# Fitting a minibinder to bacterial hemerythrin

The surface this binder covers runs along one helix of a bacterial hemerythrin and across the end of another, taking in nearby loops. It mixes exposed hydrophobic side chains with asparagines and an arginine. The binder, 87 residues long, faces it with its first two helices.

Target sequence: MKIEWTPDLAVGSPAIDDQHKELFHRVDQLLEACNQGKGRDTVGGLLKFLEEYVVTHFGTEEEYMTRFAYPKMAEHQAQHEQFVQSLAPLKEAFAKEGPGLNLVILTNRIIINWLNAHIRNVDKQLGAFLKDKL

Starting binder: LSEPERQLLAEMRTILELLRAFLEKGADPAEAGRLAMGNLREVFARHLRRNPDDPDAIRQGRRAFRRYMRLIRRAVREAAARRAANQ

A model of the two together, with the target as the first chain:
């Protein structure tokens, strides 16, 4: 299964759109390493690399929301917090089982599906709000 | 189809597709089947939690769950048969 950012995901903020592209790139790297049968150290490093960027990306969006007093900030932050908490079962599965089918399924369920829904339903609203501010 | 139903079907389809890909690459059929089934149950359970008072959503989710359980079990049986035939 291939994962990539597509133009219909654009939210209209170049900084946010670039970070979304990087997020999809890091997910694709993780999945490709699993598909190639890479070992636990390589896949674990890619999982950490992805997780660290998720935190960085949420920090960027939250900084914009604070700077410009985004009316739906609390609602948006709650979704970020829920996603970070949802990474726990993915990390536990990796620690227990290493790279393999379960990690790939959980990455699809927890990360890919969430990113698509969050960008389309939540980040686009933020992007529209920011259009006149940046 | 409603967006929650569309999401449910997409997730269940993805589990089956990934299972088939791993079985084709030689994954152990019994272990791969257990992992796929466990994830299918989690996706179904989440659907029920998100739609607790919607009888149509519950019925559609249960129908999808039964369908994909059968498809997973068939994929596992076929992979096990191929493995036995090659030994």
């Amino acid at each position: 299964m291939k994962i990539e950012w597509t133009p219909d995901l654009a939210v209209g903020s170049p900084a946010i759109d670039d970070q979304h592209k990087e997020l999809f790139h890091r997910v694709d790297q993780l999945l490709e390493a699993c598909n190639q049968g890479k070992g636990r150290d390589t896949v674990g490093g890619l999982l950490k690399f992805l997780e660290e960027y998720v935190v960085t990306h949420f920090g960027t969006e939250e900084e914009y929301m604070t700077r410009f007093a985004y009316p739906k900030m609390a609602e948006h932050q709650a979704q970020h917090e829920q996603f970070v908490q949802s990474l726990a079962p993915l990390k536990e599965a990796f620690a227990k089982e290493g790279p393999g089918l379960n990690l790939v399924i959980l990455t699809n369920r927890i990360i890919i599906n969430w990113l698509n829904a969050h960008i389309r339903n939540v980040d686009k609203q933020l992007g529209a709000f920011l259009k006149d501010k940046l | 189809l409603s967006e929650p139903e569309r999401q449910l079907l997409a997730e269940m389809r993805t589990i089956l597709e990934l299972l088939r890909a791993f079985l084709e690459k030689g994954a152990d059929p019994a272990e791969a089947g257990r992992l796929a089934m466990g994830n299918l149950r989690e996706v179904f359970a989440r659907h029920l939690r998100r739609n607790p008072d919607d009888p149509d959503a519950i019925r559609q989710g249960r129908r999808a769950f039964r369908r994909y359980m059968r498809l997973i079990r068939r994929a596992v049986r076929e992979a096990a048969a191929r493995r036995a035939a090659n030994q």

Every structure and binding outcome here comes from computation, not experiment. Each variant is built on, and compared with, the best design so far, called the baseline. Substitutions always belong to the binder.

## 1. p.Phe22Lys/p.Lys25Leu

In the binder's first helix, Phe22 rests against target Gly100, Leu101 and Val104, while Lys25 grazes target Asn35. What would you expect from making them lysine and leucine?

Expect much weaker predicted binding, with no reliable bound structure. Putting a charge against a hydrophobic patch is a plausible cause, though the substitutions cannot be separated.

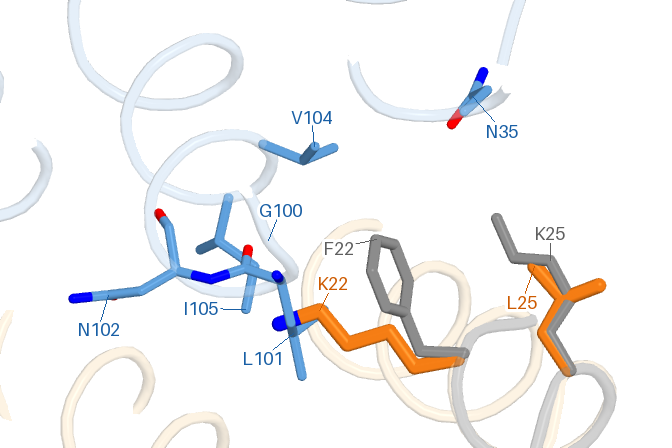
The p.Phe22Lys/p.Lys25Leu variant overlaid on the baseline pose near target Asn35, Leu101 and Val104, with old side chains gray, new ones orange and target residues blue. These views use one predicted model apiece and draw its polar contacts as dashes; the text follows the consensus of the predictions, so the two can differ.

## 2. p.Glu11Met

Glu11, early in the first helix, hydrogen-bonds to target Asn113. How does methionine look here?

Poor: predicted binding deteriorates sharply, and the binder cannot be placed with confidence. Methionine has similar reach but no carboxylate, so losing that polar link may be the cost.

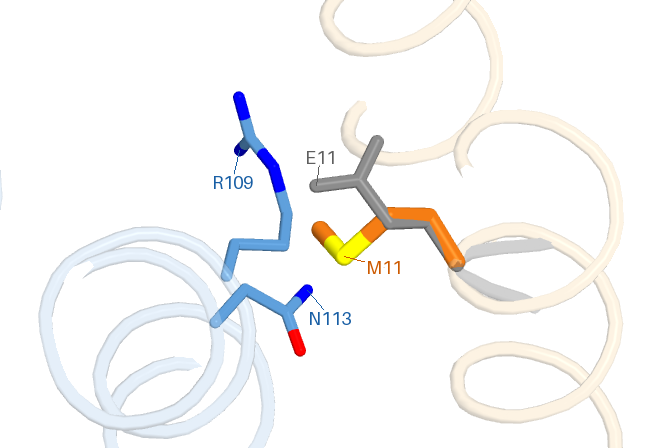
An overlay of p.Glu11Met on the baseline pose, beside target Arg109 and Asn113.

## 3. p.Leu18Lys/p.Phe22Tyr/p.Leu35Ile

Binder Leu18 lies against target Val104 and Ile105, a helical turn from Phe22 and its hydrophobic patch. Leu35, in the second helix, meets target Asn102. Should we expect these substitutions to boost binding?

No, a steep decline is predicted, without a dependable pose. A charge and a hydroxyl both arrive on a greasy face, which could be costly, but no single culprit is established.

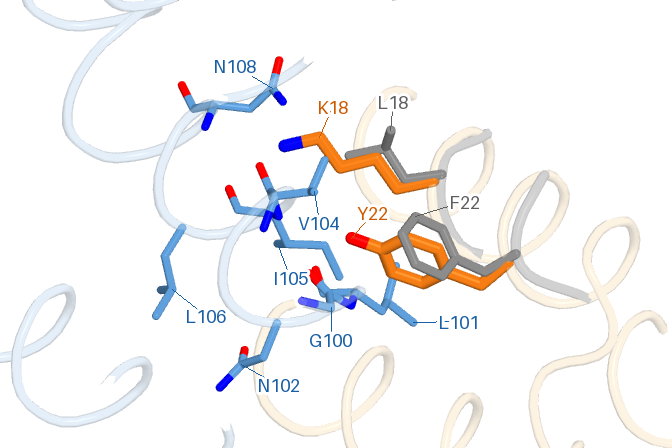
The p.Leu18Lys and p.Phe22Tyr substitutions overlaid on the baseline pose, near target Leu101, Val104 and Ile105.

## 4. p.Glu11Asp/p.Phe22Met/p.Glu42Ile

This variant shortens the binder's link to target Asn113, removes the ring beside target Leu101, and replaces Glu42, which leans on target Arg109 from the second helix. Does it bind more or less avidly?

Far less avidly, the prediction says, and its placement is uncertain. Lost reach, lost aromatic surface and lost negative charge could each contribute.

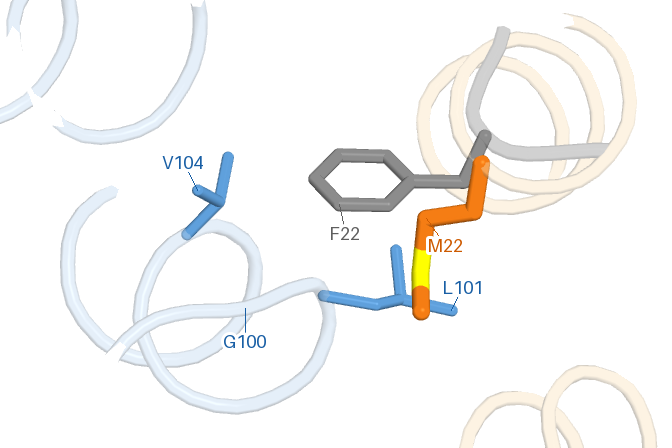
An overlay of p.Phe22Met on the baseline pose, with target Gly100, Leu101 and Val104.

## 5. p.Met12Phe

Met12 sits in the first helix and has no consistent contact with the target. Weaker or stronger with phenylalanine?

Stronger, as modelled, so this becomes the baseline. Phe12 also stays clear of the target, and binder Asn39 stops nestling against target Arg109. The contacts do not explain the gain; an effect on the binder's own packing is possible.

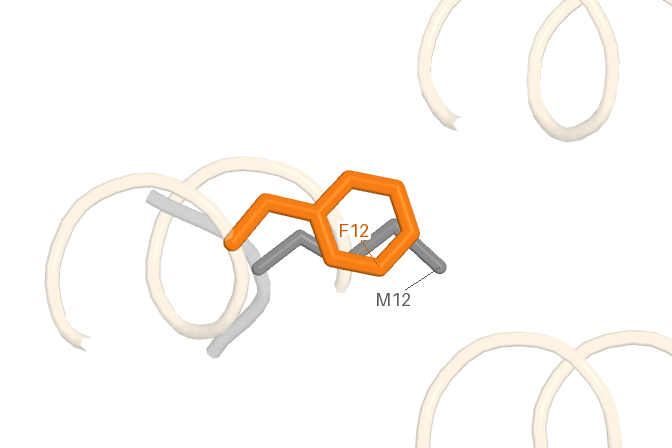
The p.Met12Phe site, with no target residue close enough to draw.

## 6. p.Ala21Pro/p.Arg46Glu

Ala21, in the first helix, makes no lasting target contact. Arg46, in the second, holds its positive charge near target Arg109. What would you expect from proline and glutamate?

Expect stronger predicted binding; both are carried forward. Neither new residue touches the target steadily, but binder Leu18 now reaches target Asn108. Relief of charge repulsion is a reasonable explanation, although proline may contribute by reshaping its helix.

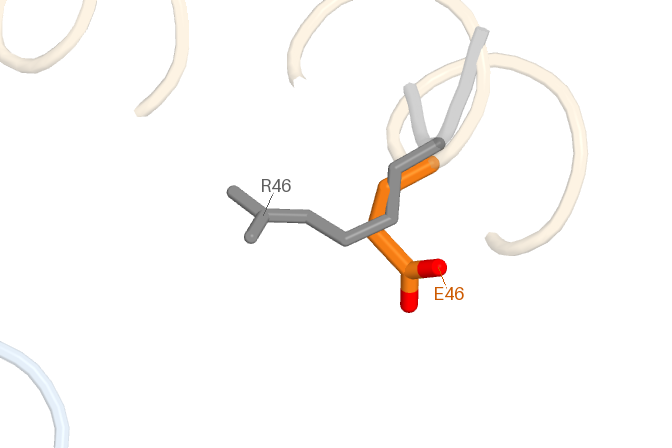
The p.Arg46Glu site, with no target residue within drawing range.

## 7. p.Lys25Arg

Binder Lys25 now hydrogen-bonds to the backbone of target Asn35. How does arginine look in its place?

Poor: computed binding declines, and lysine stays. Arg25 preserves the hydrogen bond and also settles against Asn35, so the contacts offer no clear reason for the loss.

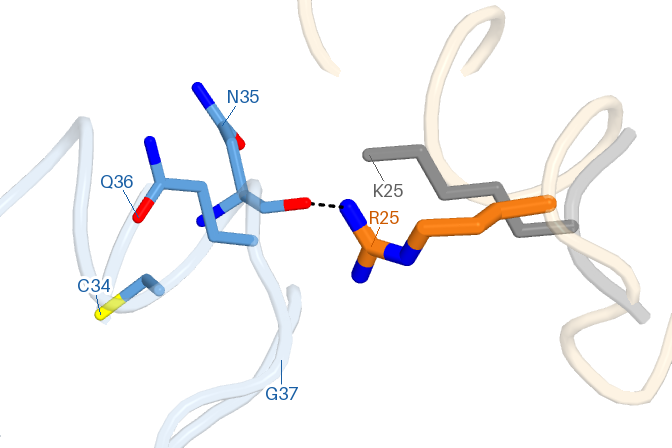
The p.Lys25Arg substitution beside target Cys34, Asn35, Gln36 and Gly37.

## 8. p.Ile15Met/p.Lys25Arg/p.Glu31Lys

In the first helix, Ile15 touches target Ile105 and Lys25 bonds to the target's Asn35 backbone. Glu31, in the second, has no regular target partner. Should we expect a boost from changing them together?

Yes, a boost is predicted, and all three enter the baseline. Met15 keeps Ile105, Arg25 moves to target Gly37, and Lys31 remains out of contact. Binder Leu18, Pro21 and Phe22 gain target Met1, Asn35 and Cys34, respectively. Meanwhile, binder Thr14 loses target Asn108, Leu18 loses Ile105, and Asn39 loses its hydrogen bond to Asn102.

The binder seems to have shifted. Since arginine alone fared worse, the gain probably needs at least one of its companions.

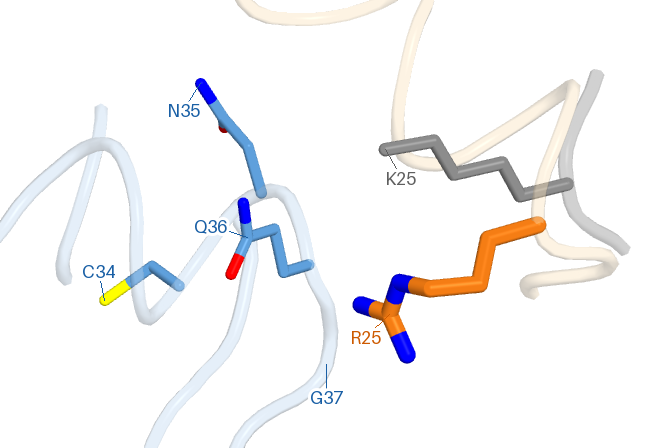
The p.Lys25Arg substitution in this combination, near target Cys34, Asn35, Gln36 and Gly37.

## 9. p.Leu18Ala

Binder Leu18 now lies among target Met1, Val104 and Asn108. Does an alanine version bind more or less avidly?

Less avidly, by prediction. Ala18 merely brushes target Asn35, Leu101 and Val104, probably leaving space unfilled. Binder Arg25 gains a hydrogen bond to the target's Cys34 backbone and a contact with Gln36, but these do not compensate.

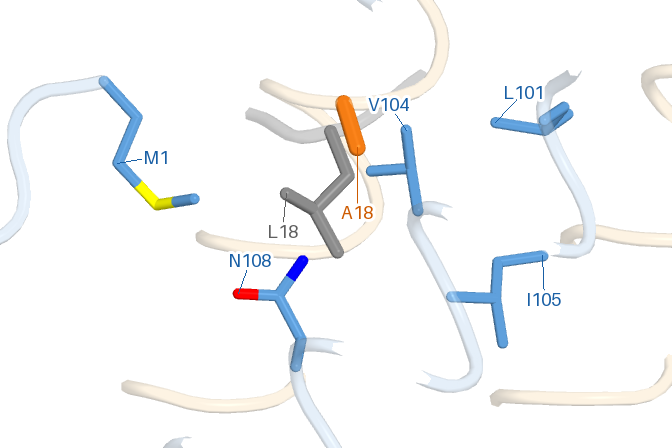
The p.Leu18Ala substitution amid target Met1, Val104 and Asn108.

## 10. p.Thr14Ser/p.Glu17Ile/p.Ala32Met

Thr14 and Glu17, in the first helix, both touch target Met1. Ala32, in the second, only just reaches target Leu101. Weaker or stronger with these substitutions?

Neither: predicted binding is about the same, and the baseline stands. Ser14 skims target Met1 and Asn108, Ile17 keeps Met1, and Met32 meets Leu101. Binder Met15 also gains Leu101, while Leu18 loses Met1. Gains and losses may cancel.

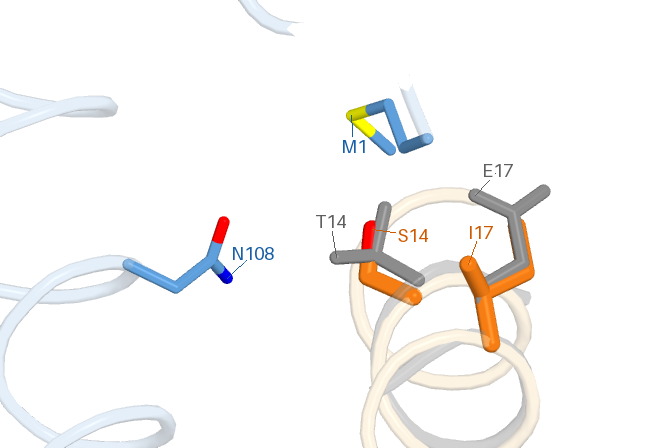
The p.Thr14Ser and p.Glu17Ile substitutions near target Met1 and Asn108.

## 11. p.Phe22Met

Binder Phe22 covers target Cys34, Gly100, Leu101 and Val104. What would you expect from methionine as the only change?

Expect far weaker predicted binding, with no trustworthy pose. Hydrophobicity alone is apparently insufficient: a flexible chain may not cover this patch as a broad, rigid ring does.

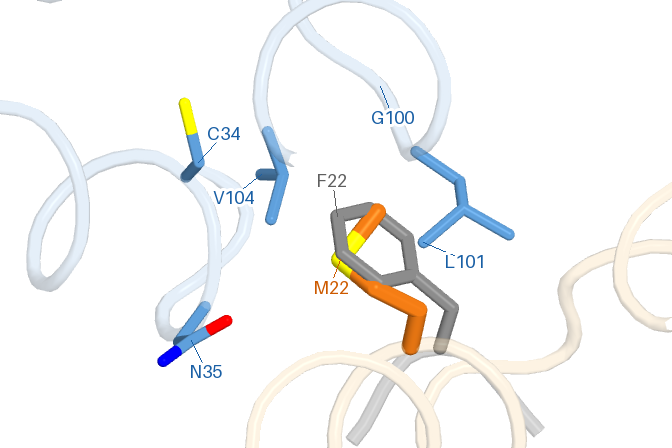
The p.Phe22Met substitution with target Cys34, Gly100, Leu101 and Val104.

## 12. p.Leu19Arg

Leu19, in the first helix, makes only glancing contact with target Leu101. How does arginine look here?

Very poor: modelled binding falls steeply, and no convincing complex emerges. A charge may be unwelcome beside Leu101, or leucine may support the binder's own helix packing. A light contact need not mean a dispensable residue.

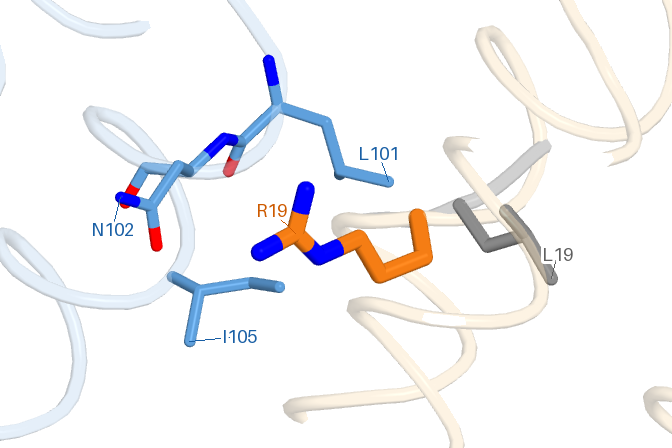
An overlay of p.Leu19Arg on the baseline pose, near target Leu101, Asn102 and Ile105.

## 13. p.Ala32Leu

From the second helix, Ala32 scarcely reaches target Leu101. Should we expect leucine to boost binding?

Yes, the prediction improves, and Leu32 joins the baseline. It sits against Leu101, plausibly burying hydrophobic surface that alanine left open. Methionine made that contact in variant 10 without a net gain, but other substitutions there may have masked a benefit.

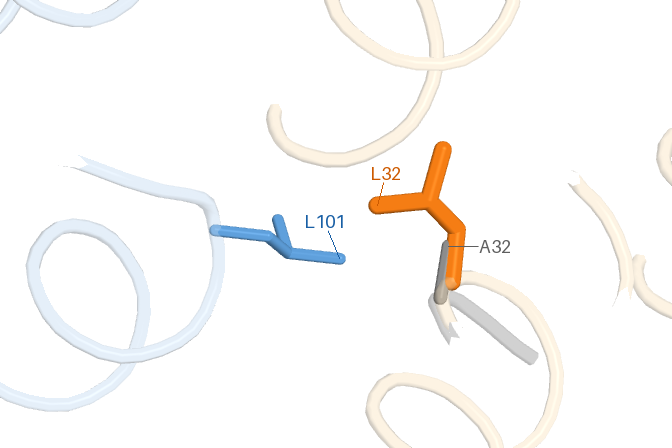
The p.Ala32Leu substitution next to target Leu101.

## 14. p.Leu18Tyr

Binder Leu18 still contacts target Met1, Val104 and Asn108. Does the larger tyrosine make the design bind more or less avidly?

Less avidly, in the computed comparison. Tyr18 keeps Val104 and Asn108, hydrogen-bonds to the latter and reaches target Leu31, but gives up Met1. With alanine also falling short, this site seems to prefer leucine's intermediate size.

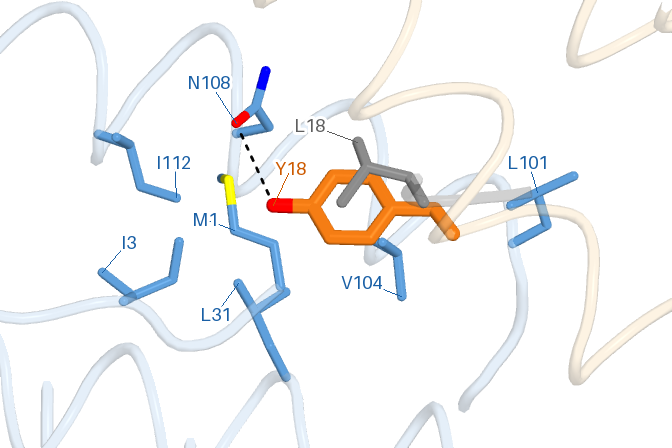
The p.Leu18Tyr substitution among target Met1, Leu31, Val104 and Asn108.

## 15. p.Glu11Phe/p.Leu19Asn/p.Pro21Glu

Along the first helix, Glu11 now only grazes target Asn113, Leu19 brushes target Leu101, and Pro21 rests on target Asn35. Weaker or stronger with all three replaced?

Much weaker, as predicted, with no reliable placement. Blame cannot be assigned, although removing Glu11's charge and making position 19 polar both echo earlier setbacks.

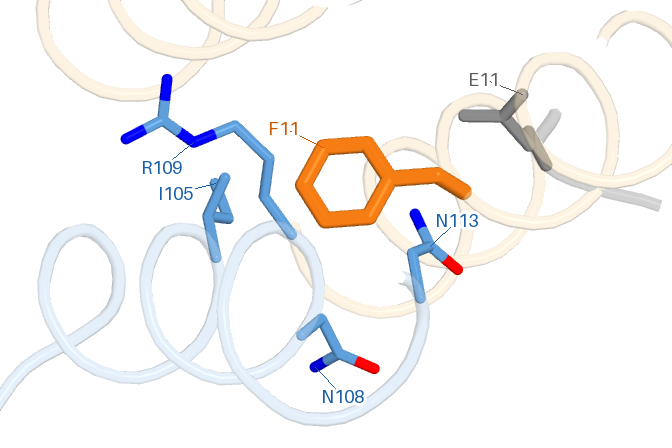
An overlay is not needed to locate p.Glu11Phe, shown near target Asn108, Arg109 and Asn113.

## 16. p.Leu18Met/p.Phe22Asn

Binder Leu18 and Phe22 share target Val104, with the leucine extending to Met1 and Asn108 and the ring to Cys34, Gly100 and Leu101. What would you expect from this pair?

Expect far weaker predicted binding. Met18 touches target Val104 and Ile105, while Asn22 retains only Leu101. A small polar residue probably covers the ring's patch poorly, though methionine may add to the loss.

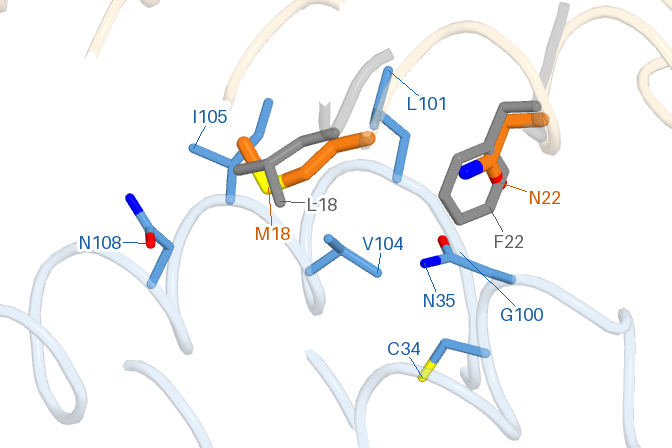
The p.Leu18Met/p.Phe22Asn pair facing target Leu101, Val104 and Ile105.

## 17. p.Leu18Ile/p.Leu35Lys

Binder Leu18 meets target Met1, Val104 and Asn108, and binder Leu35 now lies against target Leu101. How do isoleucine and lysine look?

Poor: predicted binding weakens. Ile18 keeps those partners and adds target Ile105. Lys35 keeps Leu101 and forms a salt bridge with target Glu97, while binder Thr14 loses Met1. The richer contacts do not explain the decline; an exposed salt bridge may simply be worth little.

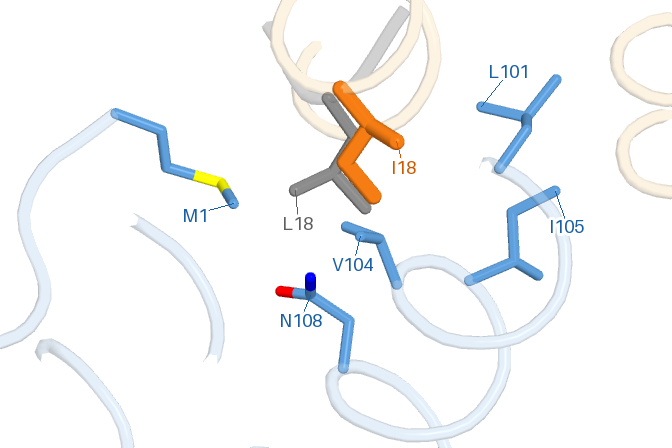
The p.Leu18Ile substitution beside target Met1, Val104, Ile105 and Asn108.

## 18. p.Leu35Phe

Binder Leu35 sits a turn from Leu32, and both touch target Leu101. Should we expect phenylalanine at 35 to boost binding?

No, a large decline is predicted. Phe35 still touches Leu101, and binder Leu18 regains target Ile105, so the contacts leave this unexplained. Leucine's shape may suit the space better, as every variant replacing it fares worse.

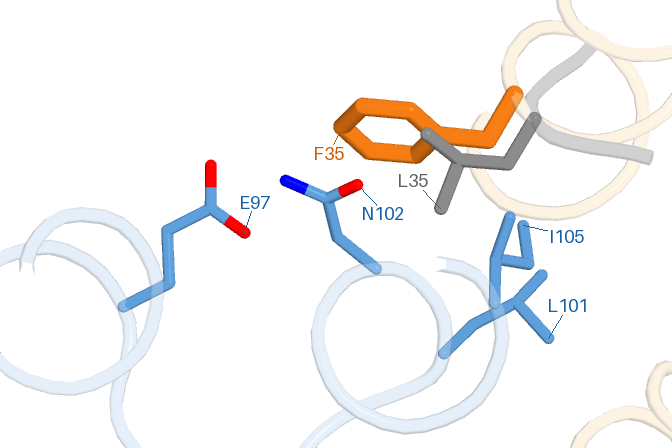
The p.Leu35Phe substitution near target Glu97, Leu101, Asn102 and Ile105.

## What this target wants

The best design is variant 13, carrying p.Met12Phe/p.Ile15Met/p.Ala21Pro/p.Lys25Arg/p.Glu31Lys/p.Ala32Leu/p.Arg46Glu. Its interface is confidently modelled, and it is predicted to bind far better than the starting design.

Final binder: LSEPERQLLAEFRTMLELLRPFLERGADPAKLGRLAMGNLREVFAEHLRRNPDDPDAIRQGRRAFRRYMRLIRRAVREAAARRAANQ

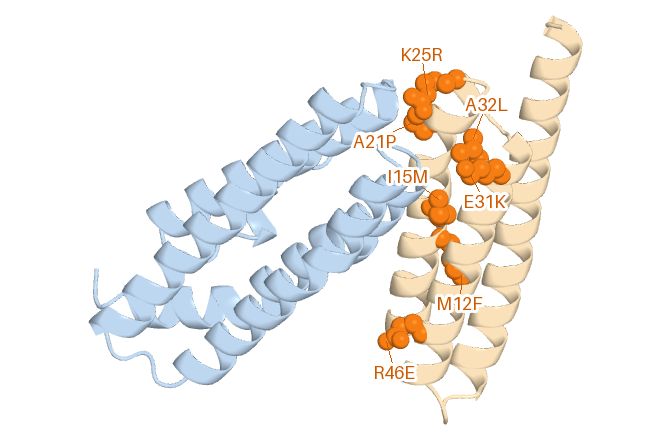
The final complex, with the target pale blue, the binder pale orange and side chains that differ from the start as orange spheres.

The predictions favor a closely fitted hydrophobic center. Binder position 22 wants phenylalanine over target Cys34, Gly100, Leu101 and Val104. Position 18 wants leucine among target Met1, Val104 and Asn108. Leucines at 32 and 35 flank target Leu101, and leucine is worth keeping at 19. Binder Met15, Thr14 and Pro21 extend the coverage to target Ile105, Met1 and Asn35, respectively, though their individual value is untested.

At the polar edge, the models favor complementing target Arg109: binder Asn39 hydrogen-bonds to it while touching target Ile105, and Glu42 supplies a salt bridge. Glutamate also remains the choice at 11, although its hydrogen bond does not persist.

The predictions argue against charged or polar residues in the hydrophobic center, resizing the leucine at 18, a ring at 35 and, more tentatively, positive charge at 46. They also caution against judging by contacts alone, since a new hydrogen bond or salt bridge can accompany weaker computed binding.